Target, a CRAL-TRIO domain-containing protein from an unclassified Prasinovirus (possibly one domain of it): MDWLRFDPDPDAGILRVEILVGRLIELQPATLEETDEFCKEIYPILDKITRTCLTHDLKQICTANMEGVDMTGIKPVTMMRIIWNIYEHTKSCILLQKCEVHGGGSLFNTLVDAVKGFLPRFMRGMIVLI

Starting minibinder, 67 residues: MFEHLLIILIFFLPVLPNVDLSDEEVDEMVDEVFDKASEETKEFFKIVIKFVMRVIRRYRRRSRRRR

The site is largely helical and hydrophobic. The binder's first helix lies against target Met80, Ile83, Tyr87, Phe108 and Ile127, its second passes target Arg81, and its third meets target Trp84, Leu111 and Phe118. All structures and changes in binding described here are computed, with no laboratory measurement behind them. Every mutation is in the binder, and each design is compared with its parent, the best design so far.

## Design 1

What does Glu3→Leu + Ile10→Leu + Ile49→Met + Val52→Trp do?

Prediction: The design ranks far lower. Binder position 3 moves from target Met123 to Ile94, position 10 from target Ile127 to Cys99, and position 52 from target Leu111 to Val115, while Met49 stays on target Met80. The bulky tryptophan may displace its neighbours, but its effect is not isolated.

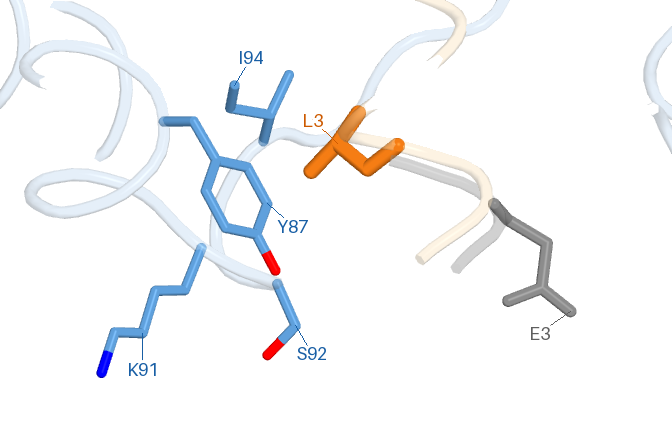
Glu3→Leu near target Tyr87 and Ile94, with the parent overlaid on the new pose, the old side chain gray, the new one orange and target residues blue. Each close-up shows one of several predicted models, with close polar atoms joined by dashes; the text goes by what most predictions agree on, which may be fewer bonds.

## Design 2

How does Glu3→Asp + Pro14→Tyr fare?

Prediction: The modelled interaction gets weaker. In the first helix, Tyr14 reaches target Val21 and Ala64 but gives up Phe108, and the shorter Asp3 trades target Met123 for Tyr87. Binder Phe11 and Phe12 also lose packing, so the new ring may unsettle the helix.

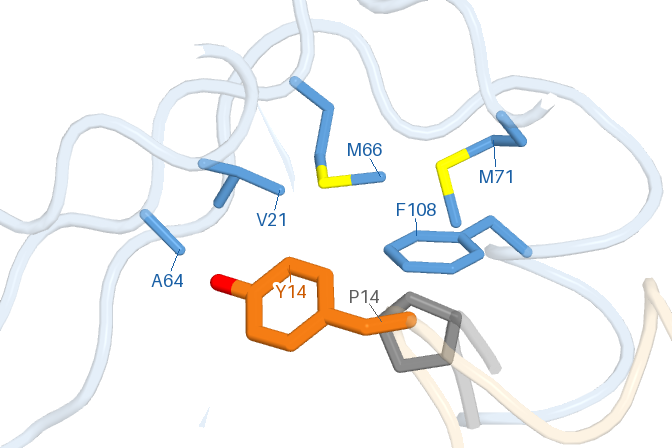
Pro14→Tyr with target Val21, Ala64, Met66 and Phe108.

## Design 3

What follows from Leu6→Tyr + Phe11→Ile + Pro14→Trp + Val52→Tyr?

Prediction: It ranks lower. The binder shifts, with Trp14 leaving target Met66 and Phe108 for a patch around Val21. Position 6 loses target Phe118 and Leu119, and position 11 loses target Ile83 and Cys99. A large aromatic at position 14 again seems a poor substitute for compact proline.

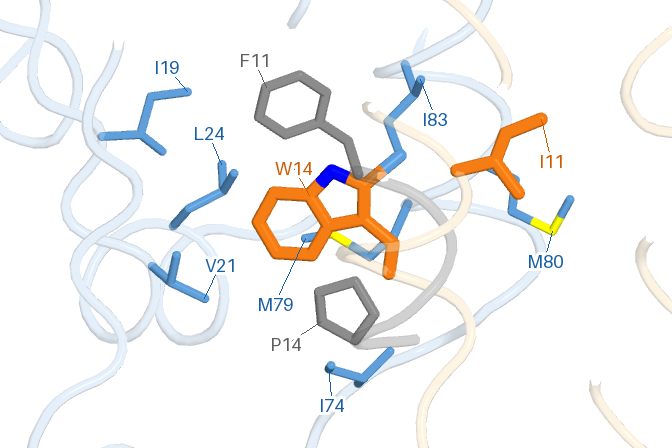
Pro14→Trp + Phe11→Ile with target Val21, Leu24, Met80 and Ile83.

## Design 4

Where does Leu9→Trp + Leu13→Ile rank?

Prediction: Lower than the parent. Binder Leu13 nestles among target Phe108, Leu111, Val112 and Val115, whereas Ile13 finds no lasting contact, and Trp9 only grazes target Ile83. Isoleucine branches nearer the backbone and may fit this patch poorly, although the tryptophan could also be responsible.

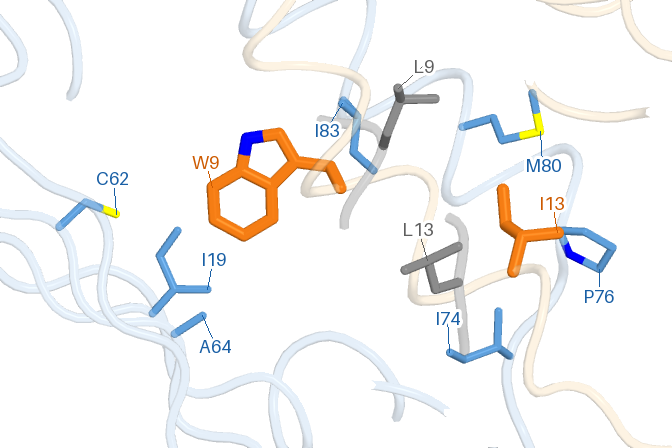
Leu13→Ile + Leu9→Trp near target Ile74, Met80 and Ile83, with the parent overlaid on the new pose.

## Design 5

What is the effect of Leu9→Glu + Ile10→Phe + Val15→Tyr + Leu16→Trp?

Prediction: The modelled interaction weakens. Tyr15 exchanges target Pro76 and Met80 for Val21 and Met71, and binder Phe45 comes off target Trp84. Phe10 and Trp16 retain the old partners. Added bulk, or the charge of Glu9 near hydrophobic target Ile83, could account for the decline.

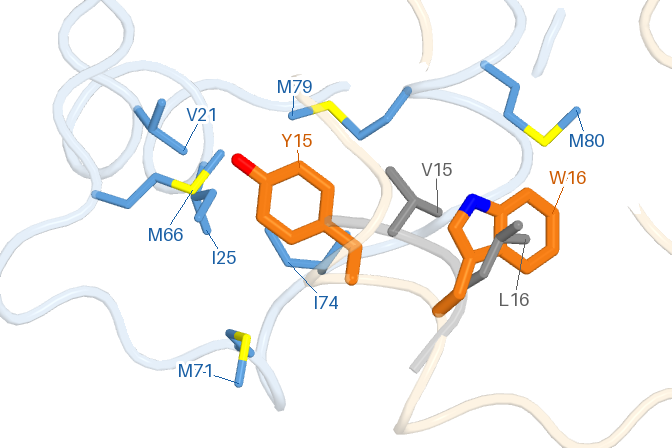
Val15→Tyr + Leu16→Trp with target Val21, Met71, Ile74 and Met80.

## Design 6

How does Pro17→Glu + Ile49→Phe compare with the parent?

Prediction: It ranks higher and becomes the parent. Glu17 keeps target Leu107 but releases Leu111, and Phe49 offers target Met80 an aromatic ring, often a good partner for methionine. The first helix gains packing on target Pro120, Ile127 and Val112, although binder Asn18 loses its hydrogen bond to the target Met71 backbone. Either the ring or the removal of a helical proline may improve the fit.

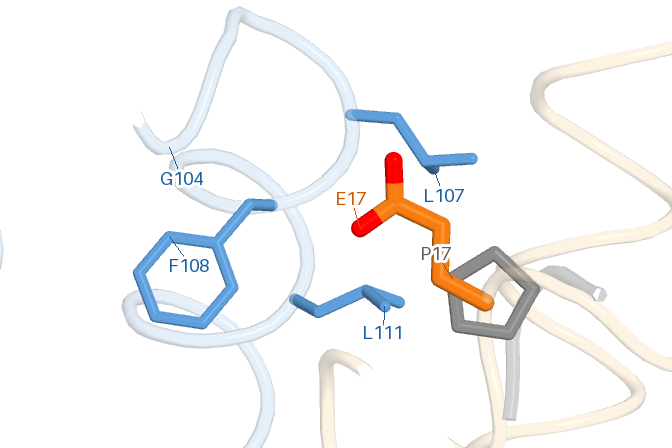
Pro17→Glu with target Leu107, Phe108 and Leu111.

## Design 7

What happens with Met1→Ser + His4→Trp + Val15→Ser + Met29→Leu?

Prediction: The modelled interaction gets stronger, and all four mutations carry forward. Ser1 makes a backbone hydrogen bond with target Tyr87, while the broad Trp4 ring rests on target Tyr87 and Leu96. Ser15 retains target Pro76 and Met80, and Leu29 adds target Val77. Better coverage of these nonpolar surfaces is a plausible reason, with the credit undivided.

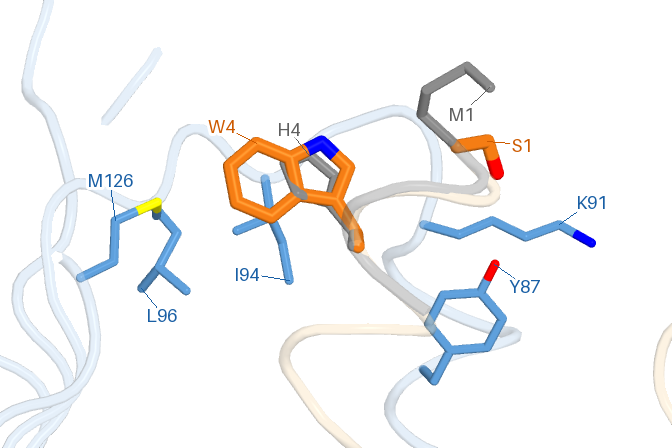
His4→Trp + Met1→Ser with target Tyr87, Ile94 and Leu96.

## Design 8

What does Ile10→Leu + Ala37→Phe + Phe45→Met + Phe51→Tyr bring?

Prediction: A far lower rank. Phe37 reaches target Trp84 and Glu88, but Met45 lacks the old ring's contact with target Trp84. Target Arg81 loses its backbone hydrogen bond with binder Glu32 and now has the like charge of binder Lys36 nearby. Positions 10 and 51 keep their partners, so the trouble may lie around this binder loop.

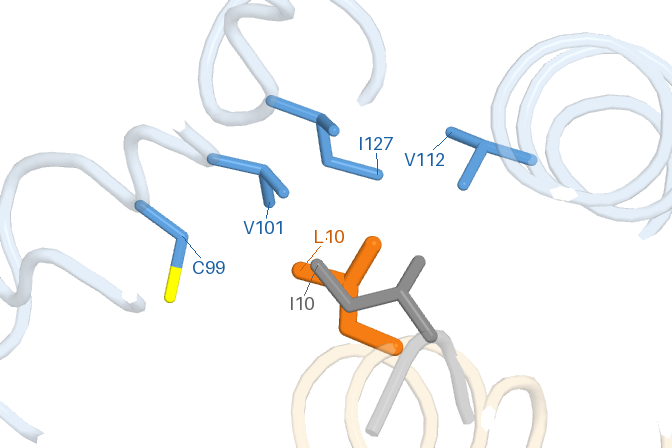
Ile10→Leu with target Cys99, Val112 and Ile127.

## Design 9

How does Phe12→Met + Asn18→Ala + Thr41→Asp + Val55→Ile fare?

Prediction: The rank is about the same, and the parent stays. Met12 adds target Trp84 to Met80 and Ile83, and Asp41 remains on target Trp84. Meanwhile Ala18 loses target Thr72 and Ile55 loses target Ala114. Gains and losses may cancel.

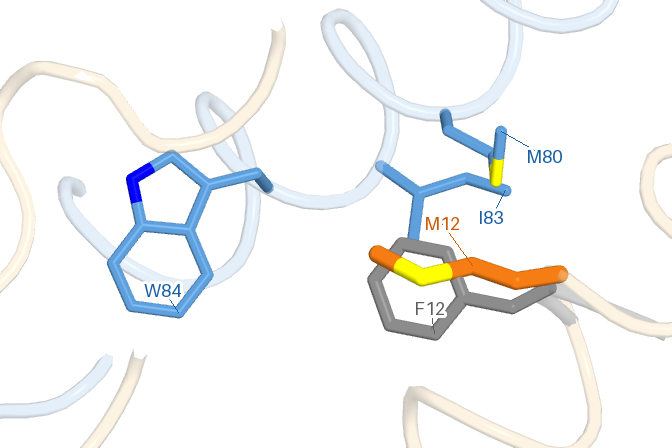
Phe12→Met with target Met80, Ile83 and Trp84.

## Design 10

What follows from Glu32→Tyr + Tyr59→Trp?

Prediction: The modelled interaction gets much weaker. In the second helix, Tyr32 adds packing on target Val77 but drops the backbone hydrogen bond with target Arg81. In the third, Trp59 stays on target Leu107 and Thr110 without tyrosine's hydrogen bond to target Ser106. Either polar loss could matter.

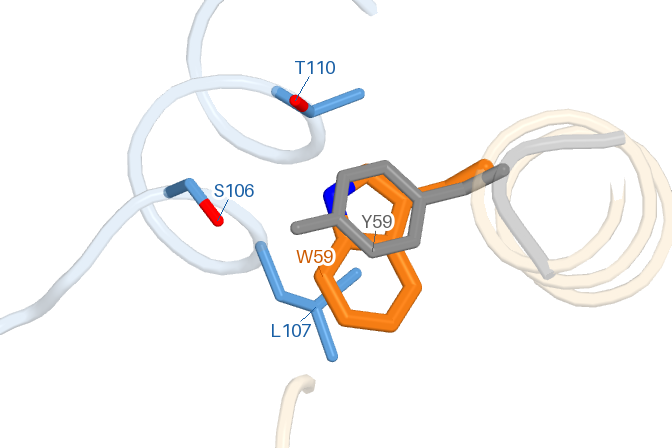
Tyr59→Trp with target Ser106, Leu107 and Thr110.

## Design 11

Where does Asp35→Asn + Tyr59→Trp rank?

Prediction: Roughly level with the parent, which is retained. Neutral Asn35 replaces the salt bridge to target Arg81 with a hydrogen bond, and Trp59 touches target Ser106 without bonding to it. Since Trp59 is tolerated here, Glu32→Tyr is the likelier cause of the drop in Design 10.

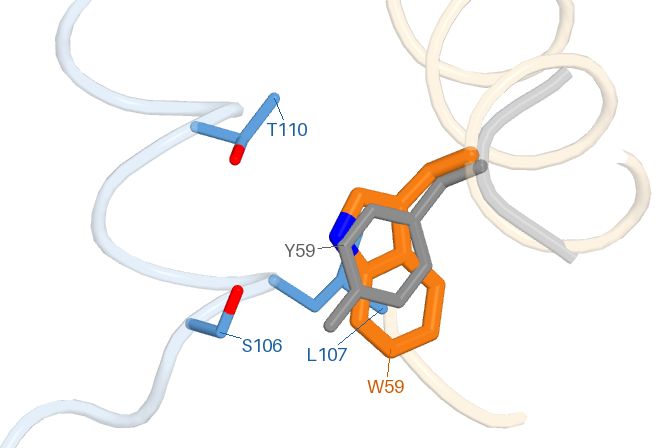
Tyr59→Trp beside target Ser106, Leu107 and Thr110.

## Design 12

What is the effect of Ile7→Val + Phe12→Ile + Val19→Lys + Val33→Arg?

Prediction: The design ranks far lower. The binder cannot be placed reliably, so there are no new contacts to interpret. In the parent, Val33 sits against target Val77, Met80 and Arg81, where an arginine might bring crowding and charge repulsion. Smaller side chains at binder positions 7 and 12 could also cost packing.

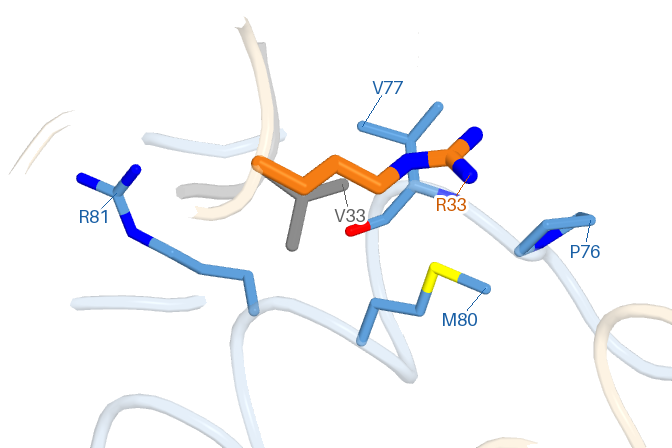
Val33→Arg with target Val77, Met80 and Arg81.

## Design 13

What happens with Ser1→Met + Ser15→Leu + Glu17→Ser + Val52→Leu?

Prediction: These mutations weaken the modelled interaction. Met1 forfeits the backbone hydrogen bond with target Tyr87, and Ser17 loses target Phe108. Leu15 trades target Pro76 for Ile74 and Met79, while Leu52 slides from target Leu111 to Val115. The larger hydrophobic side chains apparently fail to repay these losses.

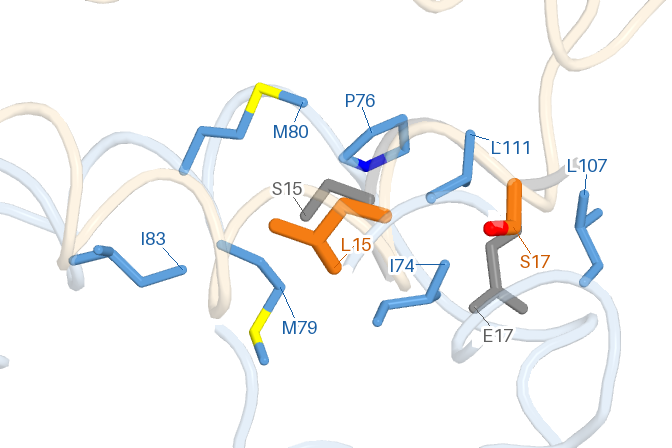
Ser15→Leu + Glu17→Ser with target Ile74, Pro76, Met80 and Leu107.

## Design 14

How does Leu16→Phe + Val48→Gly compare with the parent?

Prediction: The modelled interaction is essentially unchanged, and neither mutation is kept. Phe16 lies on target Met80 as leucine does. Gly48 loses target Phe118, but binder Leu6 picks it up, perhaps compensating. Binder Glu32 also loses its backbone hydrogen bond with target Arg81, so that loss alone is unlikely to explain Designs 8 and 10.

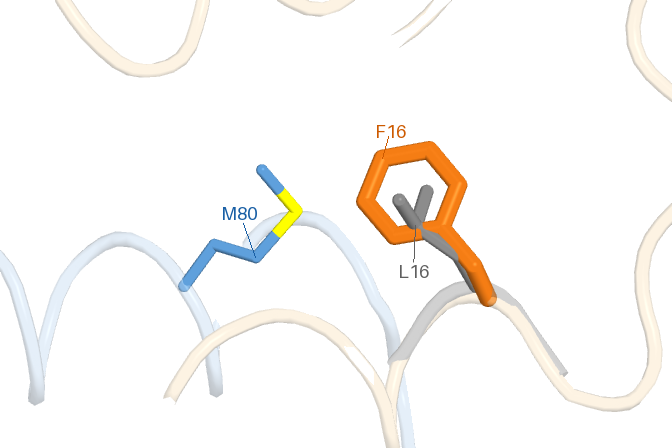
Leu16→Phe with target Met80.

## Design 15

What does Phe11→Tyr + Glu17→Leu + Asn18→Trp + Val52→Ile do?

Prediction: It ranks lower. The mutated positions keep their partners, with Trp18 adding target Met71 and Ile52 adding target Val115, so the contacts do not explain the result. One possibility is that the Tyr11 hydroxyl is costly to bury beside target Ile83 and Cys99.

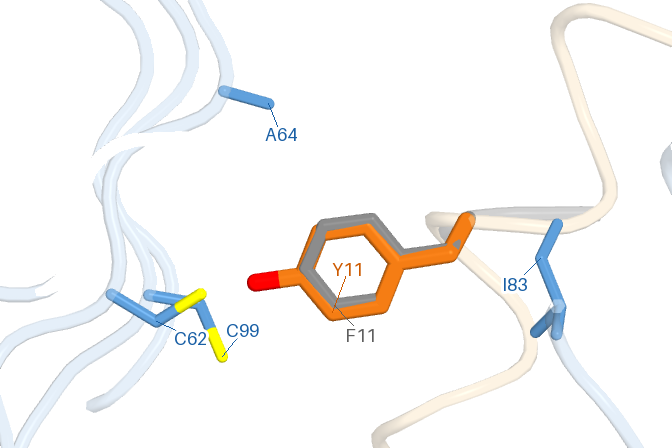
Phe11→Tyr with target Cys62, Ala64, Ile83 and Cys99.

## Design 16

What follows from Glu3→Ile + Leu6→Gln + Phe11→Leu + Leu13→Arg?

Prediction: The modelled interaction becomes far weaker. The binder repositions, and Arg13 merely skims target Gly103, Gly104, Leu107 and Phe108 in place of leucine's close packing. Gln6 leaves target Leu119 and Pro120, and Leu11 loses target Cys99. Charged and polar groups probably suit this hydrophobic face poorly.

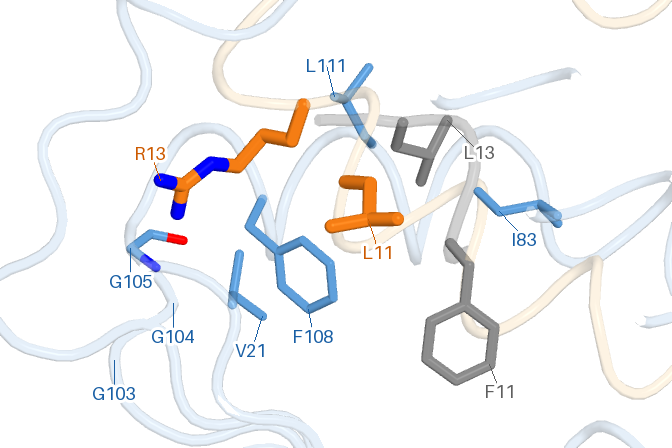
Leu13→Arg + Phe11→Leu with target Ile83, Gly104, Phe108 and Leu111.

## Design 17

How does Phe12→Met + Val19→Leu fare?

Prediction: It ranks higher, and both mutations are kept. Flexible Met12 adds target Trp84 to Met80 and Ile83, while the longer Leu19, in a binder loop, settles on target Pro76, which valine only brushes. Met12 makes the same contacts in Design 9 without a net gain, so either Leu19 helps here or the other mutations there mask a benefit.

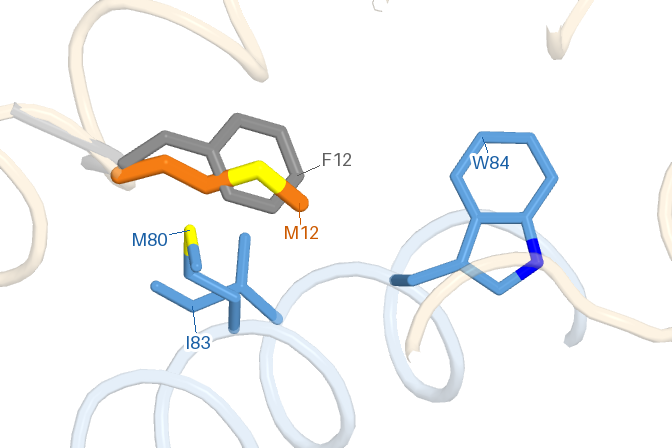
Phe12→Met beside target Met80, Ile83 and Trp84.

## What the target wants

Design 17 is the best overall and ranks far higher than the start, with a confidently predicted interface. It carries Met1→Ser + His4→Trp + Phe12→Met + Val15→Ser + Pro17→Glu + Val19→Leu + Met29→Leu + Ile49→Phe.

Its sequence: SFEWLLIILIFMLPSLENLDLSDEEVDELVDEVFDKASEETKEFFKIVFKFVMRVIRRYRRRSRRRR

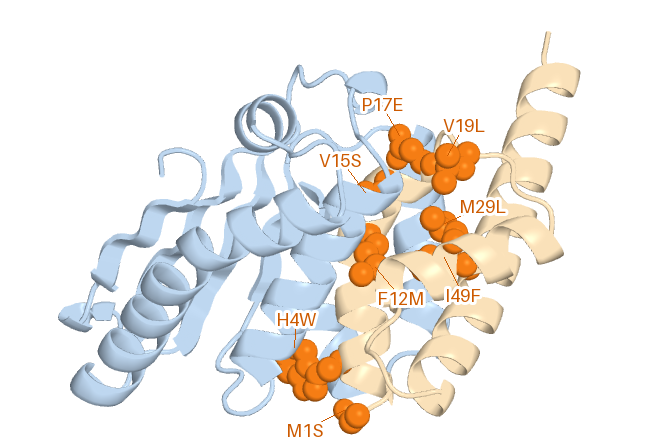
The whole final complex, with the target pale blue, the binder pale orange and side chains that differ from the start as orange spheres.

The predictions favor a hydrophobic first helix with closely matched shapes: Trp4 by target Leu96, aliphatic residues at 6, 7 and 10 by target Leu119 and Ile127, Phe11 on target Ile83 and Cys99, and Leu13 and compact Pro14 around target Phe108. They also favor surrounding target Met80 and Trp84 with nonpolar binder residues (Met12, Leu29, Val33, Phe45 and Phe49), with small Ser15 and longer Leu19 at target Pro76. At the polar edges, they support Ser1 by target Tyr87 and Glu32 by target Arg81, while binder positions 35 and 59 appear more forgiving.

The predictions disfavor designs with large rings at binder positions 14 or 32, anything bigger than valine at 52, replacements for Phe11 or Leu13, or added positive charge beside target Arg81. Because the mutations always come in groups, each of these single-position preferences remains an inference.